Designing a minibinder for bacterial ribosomal protein bL17

The target is the bacterial large ribosomal subunit protein bL17.

Target sequence: MRHLKAGRKLGRNSSHRKAMYRNMVTSLMVHGRIRTTEAKAKELRRYAERVITLGKRITPSDLEGLSGAELEKAKAARLHNIRRARNWVHDPDALNRVFGEYAERYKERPGGYTRIYKAGFRGGDNAPMAIIELVETPPPATEEGPAADEVAADPVGGAVADGGEE

Starting binder sequence: PPESPEEVIERIFRRMQERAAKGLPATPSLAELKAPFGDEYREVFHALIALNGRELGDFEVLPRQ

The predicted pose of the binder on its target:
């Protein structure tokens, strides 16, 4: 009965969940915004921001300042990071955006490349829903310090303040 | 007569649903979409992923605002 400690057939469930999150990361990078459950949005954020961090390590601007052997070394390191990110981003165009447009967009940002907003409840099972989106404004003009909205997306189980969103 | 583009999409999506029901990765390959859809194969790929996510209750793609 020892494999019953793993009880949920973790290998199979893990493979299915990984495929789901790969699709969600890809869709987020392609479209910039998706709606899902709060729990999934919170987990998706971890994968999405890790992918963006890989893109930021060596940006196109970083390569422009290099030549000769240093340029070839940086290109090889960047390809290594692209290979890692491809585990999560199926679409080559989305991957190019991660390593191009998004890399430059988030270069100054120390973290928090995504935002999670409450999006009500799903009618059938009353699941708490959220919208996760890529941050588009390079300077956070209205954000002073930690983004409180992102913290509000952490609680599941209905302790959300939904007043005024009607 | 060959399948219409919508019939191809429906066939591929049914296959995705069958694979998902077995706990297998359901994502279609880009290669199988290139021939039937040409320049639009990426849009079809993204639409299939979005449709699958919606049908499974995993996620919905939102329009940009």
């Amino acid at each position: 009965m020892r494999h019953l400690k793993a009880g949920r057939k973790l290998g199979r469930n893990s493979s299915h969940r990984k495929a789901m999150y790969r699709n969600m990361v890809t869709s987020l990078m392609v479209h910039g915004r998706i709606r899902t459950t709060e729990a999934k949005a919170k987990e998706l954020r971890r994968y999405a921001e890790r992918v963006i961090t890989l893109g930021k390590r060596i940006t196109p601007s970083d390569l422009e300042g290099l030549s000769g052997a240093e340029l070839e070394k940086a290109k090889a390191a960047r390809l290594h990071n692209i290979r890692r990110a491809r585990n999560w981003v199926h679409d080559p165009d989305a991957l190019n955006r991660v390593f191009g447009e998004y890399a430059e967009r988030y270069k100054e940002r120390p973290g928090g490349y995504t935002r999670i907003y409450k999006a009500g409840f799903r009618g059938g099972d009353n699941a708490p829903m959220a919208i996760i989106e890529l941050v588009e404004t390079p300077p956070p003009a209205t954000e002073e310090g930690p983004a409180a909205d992102e913290v509000a997306a952490d609680p599941v189980g209905g302790a959300v303040a939904d007043g005024g969103e009607e | 007569p060959p399948e219409s583009p919508e019939e191809v999409i429906e066939r591929i999506f049914r296959r995705m649903q069958e694979r998902a029901a077995k706990g297998l990765p359901a994502t279609p390959s880009l290669a199988e979409l290139k021939a039937p859809f040409g320049d639009e194969y990426r849009e079809v790929f993204h639409a299939l992923i979005a449709l699958n996510g919606r049908e499974l209750g995993d996620f919905e793609v939102l329009p940009r605002q």

All structures and binding outcomes here are computed predictions, not measurements.

1. What do G23R, P25S and E60L do to the starting binder? Its loop residues Gly23 and Pro25 only graze the target, while Glu60 holds target Arg35 by a salt bridge and a backbone hydrogen bond. Prediction: The edits greatly destabilize the complex, and the start remains the running best. No reliable pose emerges. Leucine cannot form the salt bridge, a likely cost, though the other edits may contribute.

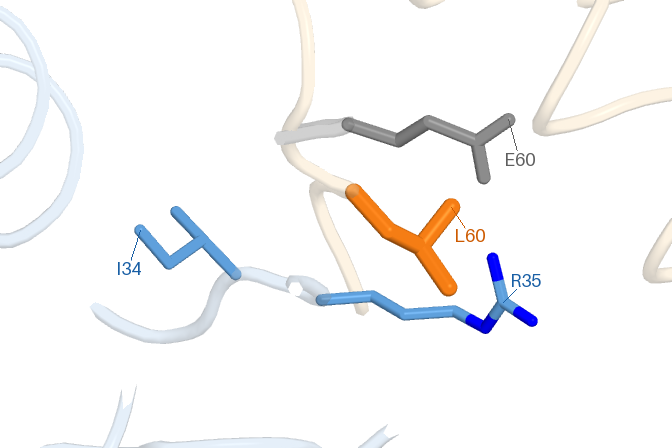
E60L beside target Ile34 and Arg35, with the old side chain gray, the new one orange and target residues blue. In every panel, a dashed line is a polar contact in that particular model; the text follows the consensus of the predictions, so the two can differ.

2. How does a design with P25W, R42K and F59A fare? Binder Pro25 brushes target Ser15 and Ala19, Arg42 in helix 3 pairs with target Asp93, and loop residue Phe59 nestles among target Asn23, Met24, Ser27 and Ile34. Prediction: It is a far poorer predicted binder, with no dependable placement. Alanine probably leaves the space around the ring empty, although that edit is not tested alone.

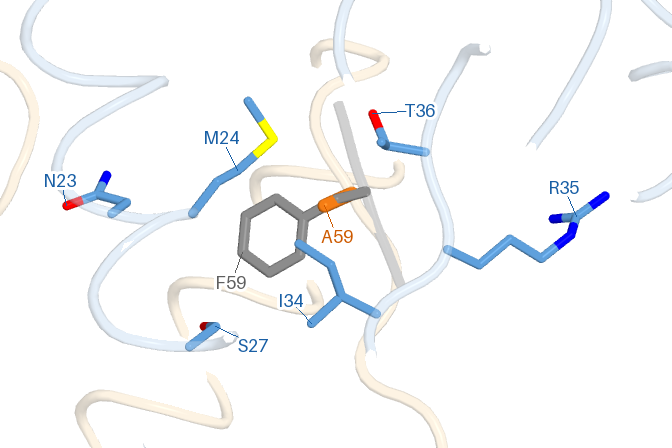
F59A with target Asn23, Met24, Ser27 and Ile34.

3. What follows from F45Q, I49F and D58F? In binder helix 3, Phe45 rests on target His90 and Ile49 on target Asn23. Binder Asp58 touches target Met20 and hydrogen-bonds through its backbone to Thr36. Prediction: Binding is expected to diminish sharply. The new contacts are uncertain, but two added rings may crowd sites that suit smaller side chains.

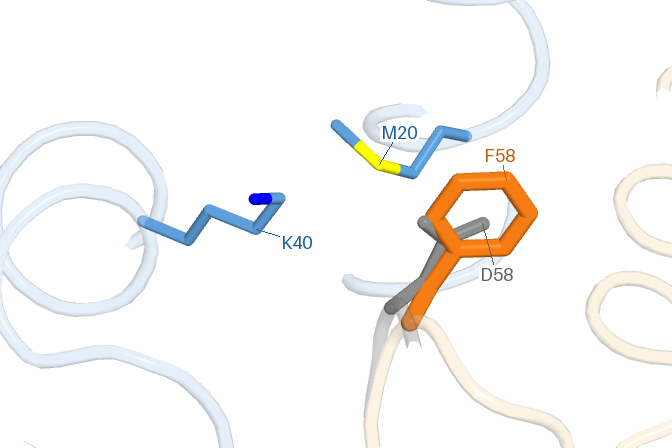
D58F near target Met20 and Lys40.

4. What is the effect of A50D, N52L and L62I? Binder Ala50 and Asn52, in helix 3, have no lasting contacts. Loop residue Leu62 pairs its backbone with target Arg33 and lies against Arg33, Ile34, Arg35 and Ile131. Prediction: This is a poorer predicted binder, and its pose is unresolved. Isoleucine branches nearer the backbone and may fit less well, though the helix edits could also matter.

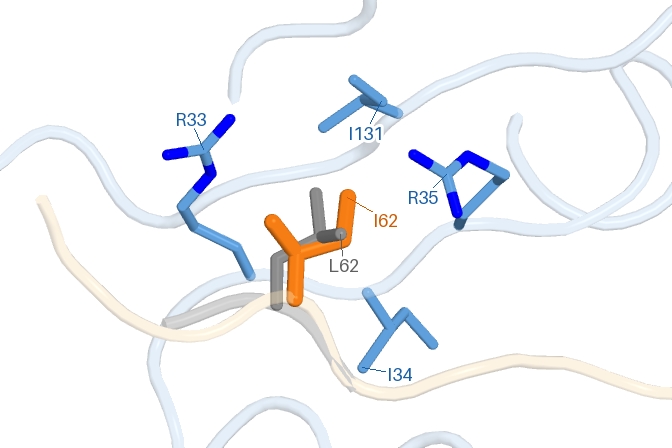
L62I among target Arg33, Ile34, Arg35 and Ile131.

5. How does the complex respond to A20K, P25N and L62Y? Binder Ala20, in helix 1, skims target His16, Pro25 makes only glancing contact, and Leu62 sits along target Arg33 to Arg35. Prediction: The edits strongly destabilize the modelled complex, leaving no trustworthy pose. Tyrosine may be too large and polar for a site that accommodates leucine.

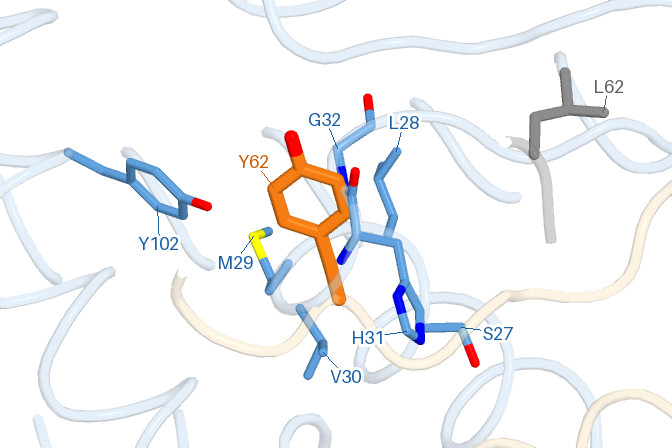
L62Y laid onto the earlier design's pose, with target Ser27 through Gly32 and Tyr102.

6. What happens with F45L and F59Y? Binder Phe45 meets target His90, and Phe59 occupies the site between target Met24 and Ile34. Prediction: The design is a much poorer predicted binder and cannot be placed reliably. Tyrosine adds only a hydroxyl, but burying one without a partner is costly. Losing the ring at position 45 is another possible cause.

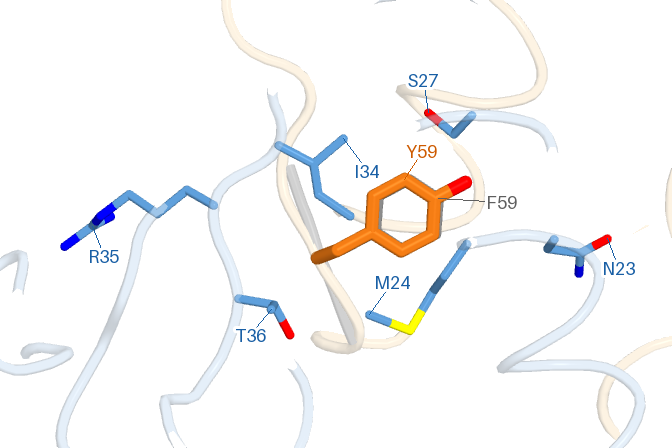
F59Y with target Asn23, Met24, Ser27 and Ile34.

7. What do L30Y and F45R bring? Leu30, in binder helix 2, leans on target Pro92, and binder Phe45 lies against nearby target His90. Prediction: The pair is predicted to boost binding, and this design becomes the running best. Tyr30 keeps the Pro92 contact, while Arg45 forms a salt bridge with target Asp91. Matching that negative charge is a plausible source of the gain, though the two edits are not separated.

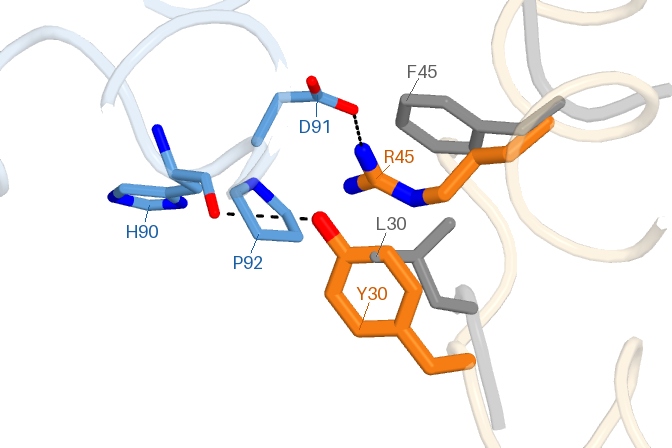
L30Y and F45R beside target His90, Asp91 and Pro92.

8. How do Y30L, R45F and L62I compare with the running best? Binder Tyr30 touches target Pro92, Arg45 pairs with target Asp91, and Leu62 contacts target Arg33 to Arg35 and Ile131. Prediction: They greatly diminish predicted binding. Leu30 still meets Pro92, but Phe45 rests on Asp91 without a salt bridge, and Ile62 misses Ile131. Binder His46 also loses contact with target Asp93, Phe59 with target Asn23, and Pro63 its hydrogen bond to target Arg33. This is simply the start plus L62I, and the drop exceeds the preceding gain, suggesting that isoleucine carries its own cost.

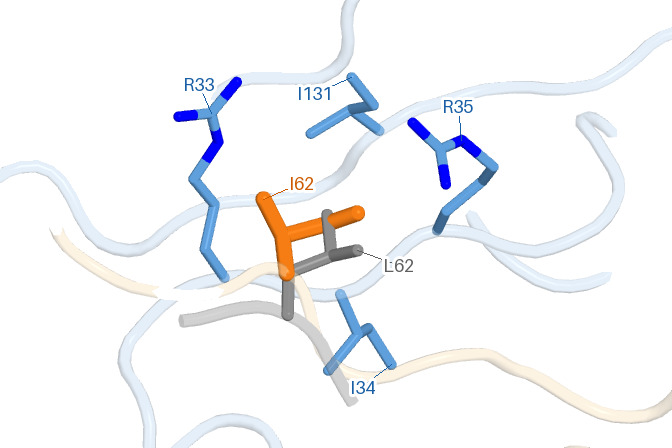
L62I against target Arg33, Ile34, Arg35 and Ile131.

9. Where do Y30W and R64K lead? Binder Tyr30 lies on target Pro92. Arg64, in the binder's tail, forms a salt bridge with target Glu136 but sits near the like charges of target Arg97 and Arg105. Prediction: The edits are predicted to destabilize the complex. Neither new residue holds a steady contact. Tryptophan may be too bulky for its site, and the shorter lysine may not reach Glu136.

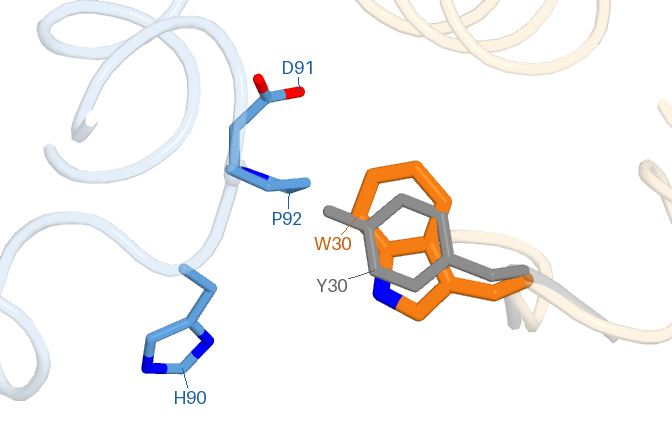
Y30W near target His90, Asp91 and Pro92.

10. What comes of H46F, I49V and R64G? His46, in binder helix 3, hydrogen-bonds to target Asp91 and touches Val30 and Asp93. Binder Ile49 meets target Asn23, and Arg64 pairs with target Glu136. Prediction: The result is a far poorer predicted binder with no settled pose. Phenylalanine cannot supply histidine's hydrogen bond, valine has less reach and glycine has no charge, so each edit could contribute.

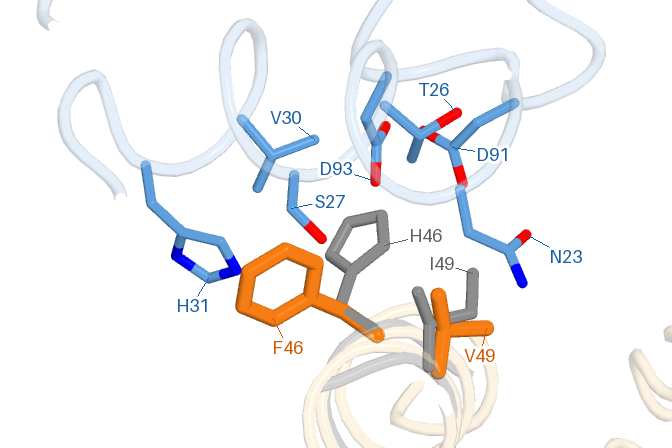
H46F and I49V laid onto the earlier design's pose, with target Asn23, Val30, Asp91 and Asp93.

11. How do R42H, H46Y and R64L affect binding? Binder Arg42 touches target Pro92 and forms a salt bridge with Asp93, His46 bonds to target Asp91, and Arg64 pairs with target Glu136. Prediction: They are expected to diminish it severely. No convincing pose is found. Two lost charge pairs may matter, and tyrosine may not fit where the smaller histidine sits.

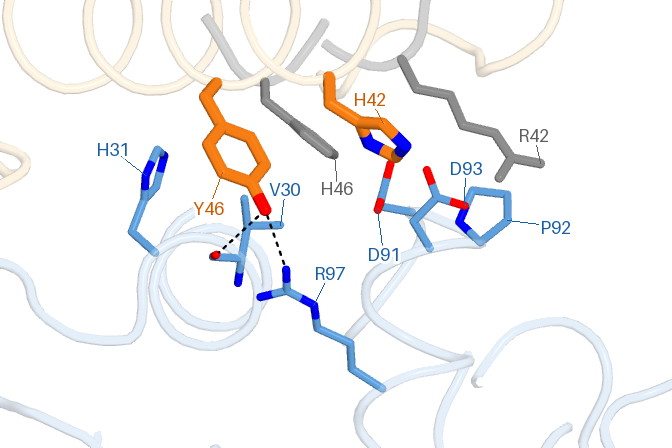
H46Y and R42H with target Val30, Asp91, Pro92 and Asp93.

12. What results from Y30L and A50D? Binder Tyr30 contacts target Pro92, while Ala50 has no regular partner. Prediction: The design is a poorer predicted binder. Asp50 gains hydrogen bonds to target Ser27 and His31, but Leu30 has no steady contact. Binder Arg42 also leaves target Pro92, Phe59 leaves target Asn23, and Leu62 loses its backbone bond to target Arg33. The new bonds apparently do not make up for a looser fit elsewhere.

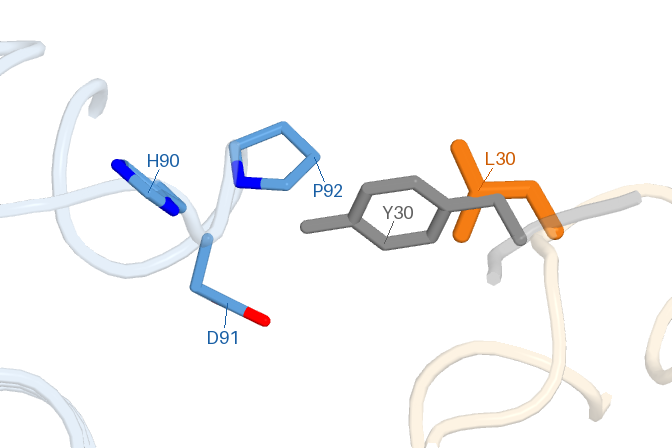
Y30L beside target His90, Asp91 and Pro92.

13. What do F59L, E60Q and L62F do in the binder's tail? Phe59 sits by target Met24 and Ile34, Glu60 pairs with target Arg35, and Leu62 reaches target Ile131. Prediction: They heavily destabilize the modelled complex, whose arrangement becomes uncertain. The tail stays hydrophobic at positions 59 and 62, so altered shape, the lost charge at 60, or both are likely responsible.

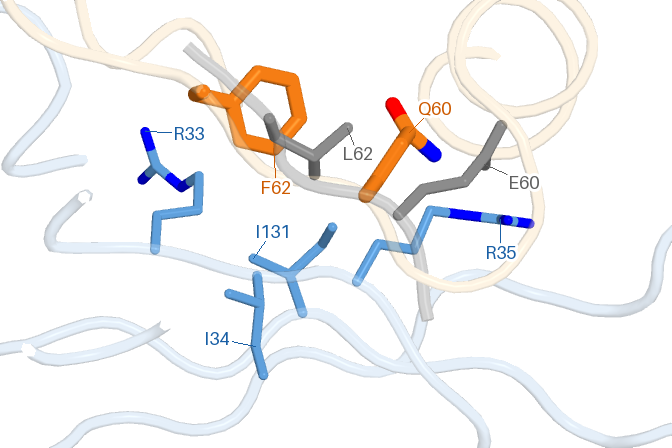
L62F and E60Q along target Arg33, Ile34, Arg35 and Ile131.

14. How does a design carrying Y30S, I49T and V61T perform? Binder Tyr30, Ile49 and Val61 rest on target Pro92, Asn23 and His31, respectively. Prediction: It is a much poorer predicted binder, without a credible pose. Small polar side chains probably give up useful nonpolar packing in helix 2, helix 3 and the tail at once.

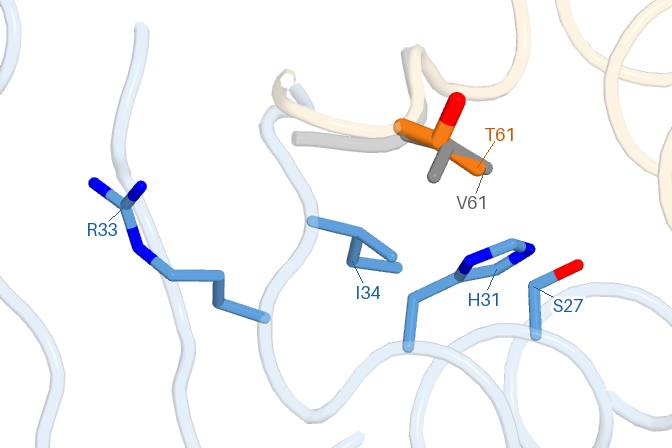
V61T near target Ser27, His31, Arg33 and Ile34.

15. What is the outcome of Y30M, R45H and F59K? Binder Tyr30 and Arg45 engage target Pro92 and Asp91, and Phe59 lies against target Met24 and Ile34. Prediction: Computed binding diminishes greatly, and the new contacts cannot be assigned. Lysine would put a charge beside nonpolar residues, while the shorter, mostly neutral histidine is unlikely to preserve arginine's salt bridge.

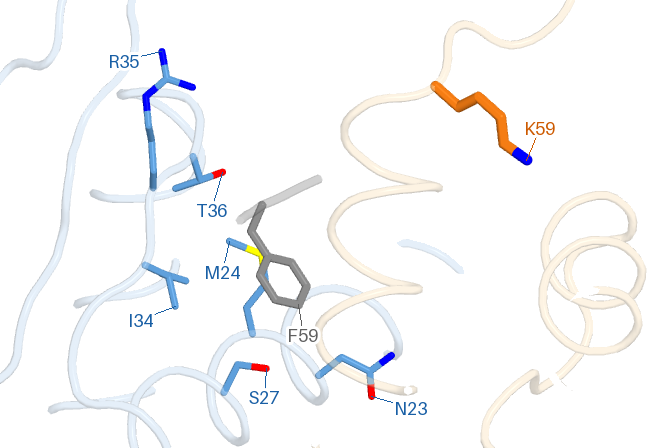
F59K laid onto the earlier design's pose, with target Asn23, Met24, Ser27 and Ile34.

16. What changes with H46F, F59I and Q65N? Binder His46 bonds to target Asp91, and Phe59 fills the site beside target Ile34. The binder's terminal Gln65 touches target Arg33 and hydrogen-bonds to Glu133. Prediction: The edits are predicted to destabilize the complex severely, and no clear pose remains. Losing histidine's hydrogen bond and the flat ring at 59 are plausible causes, and the shorter Asn65 may add to them.

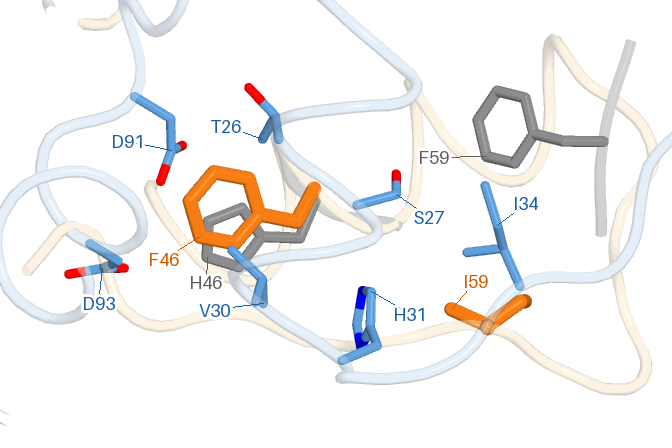
F59I and H46F laid onto the earlier design's pose, with target Ser27, Val30, Ile34 and Asp91.

17. How do E10Y, K34R and R42V play out? Binder Glu10 in helix 1 and Lys34 in helix 2 have no persistent contacts, while Arg42 touches target Pro92 and forms a salt bridge with Asp93. Prediction: This is a better predicted binder and becomes the running best. Val42 rests against Asp93, and binder Tyr30 gains a hydrogen bond to that residue's backbone. Tyr10 and Arg34 find no steady partners. The salt bridges from binder positions 42 and 64 disappear, as does the hydrogen bond from binder Thr27 to target Asn23. A compact valine may let Tyr30 settle closer, but the contacts explain the gain only partly.

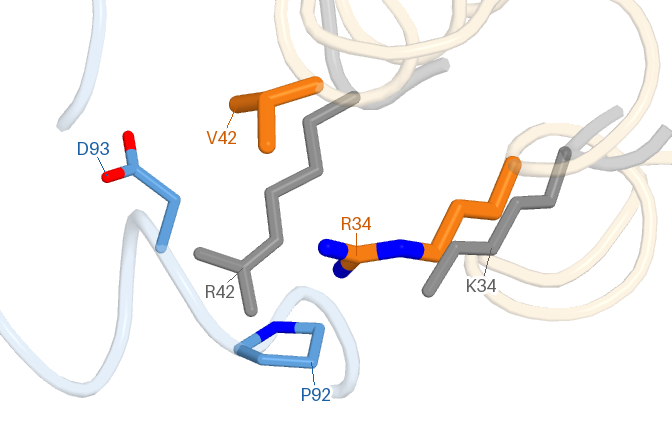
R42V and K34R with target Pro92 and Asp93.

18. What happens under V42R and R45F? Binder Val42 lies against target Asp93, and Arg45 pairs with target Asp91. Prediction: The edits diminish predicted binding. Arg42 regains Pro92 and its Asp93 salt bridge, and binder Thr27 again bonds to target Asn23. However, Phe45 only grazes Asp91, and binder Tyr30 and His46 lose their Asp93 contacts. This suggests that arginine is more useful at 45 than at 42.

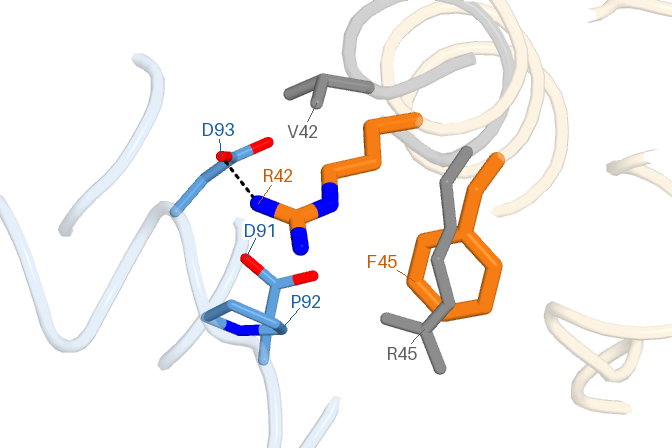
V42R and R45F beside target Asp91, Pro92 and Asp93.

19. What effect do V8I, N52M and L56N have? Binder Val8 in helix 1 and Leu56 in helix 3 lack lasting contacts, and Asn52 just brushes target Asn23. Prediction: They are predicted to stabilize the complex, making this design the running best. None of the new residues touches the target consistently, so the contacts do not explain the gain.

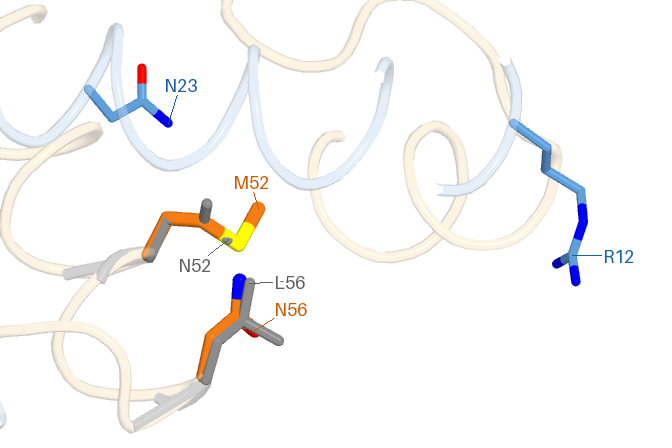
N52M and L56N with target Arg12 and Asn23.

Design 19 is the best overall and a far better predicted binder than the start, with a confidently modelled interface. It carries V8I, E10Y, L30Y, K34R, R42V, F45R, N52M and L56N.

Final binder sequence: PPESPEEIIYRIFRRMQERAAKGLPATPSYAELRAPFGDEYVEVRHALIALMGRENGDFEVLPRQ

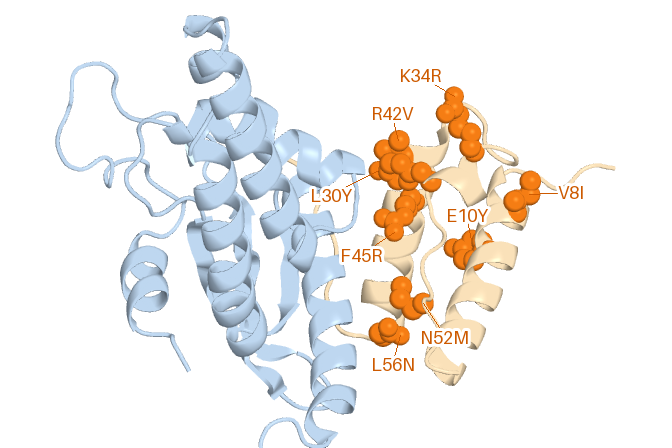
The final complex, with the target pale blue, the binder pale orange and side chains that differ from the start as orange spheres.

The predictions favor a binder that engages two regions of bL17, though edits always come in groups, so preferences at single positions are inferred. The first region is the acidic patch from target Asp91 to Asp93. Here the favored binder offers a long positive side chain at 45 (arginine), a compact hydrogen-bonding ring at 46 (histidine), and a tyrosine at 30 that covers Pro92 while bonding to Asp91 and the Asp93 backbone. A small nonpolar valine suffices at 42.

The second region is target Arg33 to Thr36 and the neighboring helix. The binder's tail attaches through backbone hydrogen bonds from positions 58, 60, 62 and 63. The predictions favor phenylalanine at 59 against target Met24 and Ile34, leucine at 62 reaching target Ile131, and nonpolar Ile49 and Val61 against target Asn23 and His31. In the final model, binder Asp58, Glu60 and Arg64 supply opposite charges for target Lys40, Arg35 and Glu136, respectively.

The predictions argue against replacing binder Phe59 or Leu62, even with close relatives, placing larger rings at 46, or removing the charges at 45 and 60. They also disfavor trading packing side chains for small polar ones, or adding a hydrogen bond or salt bridge at the expense of the surrounding fit.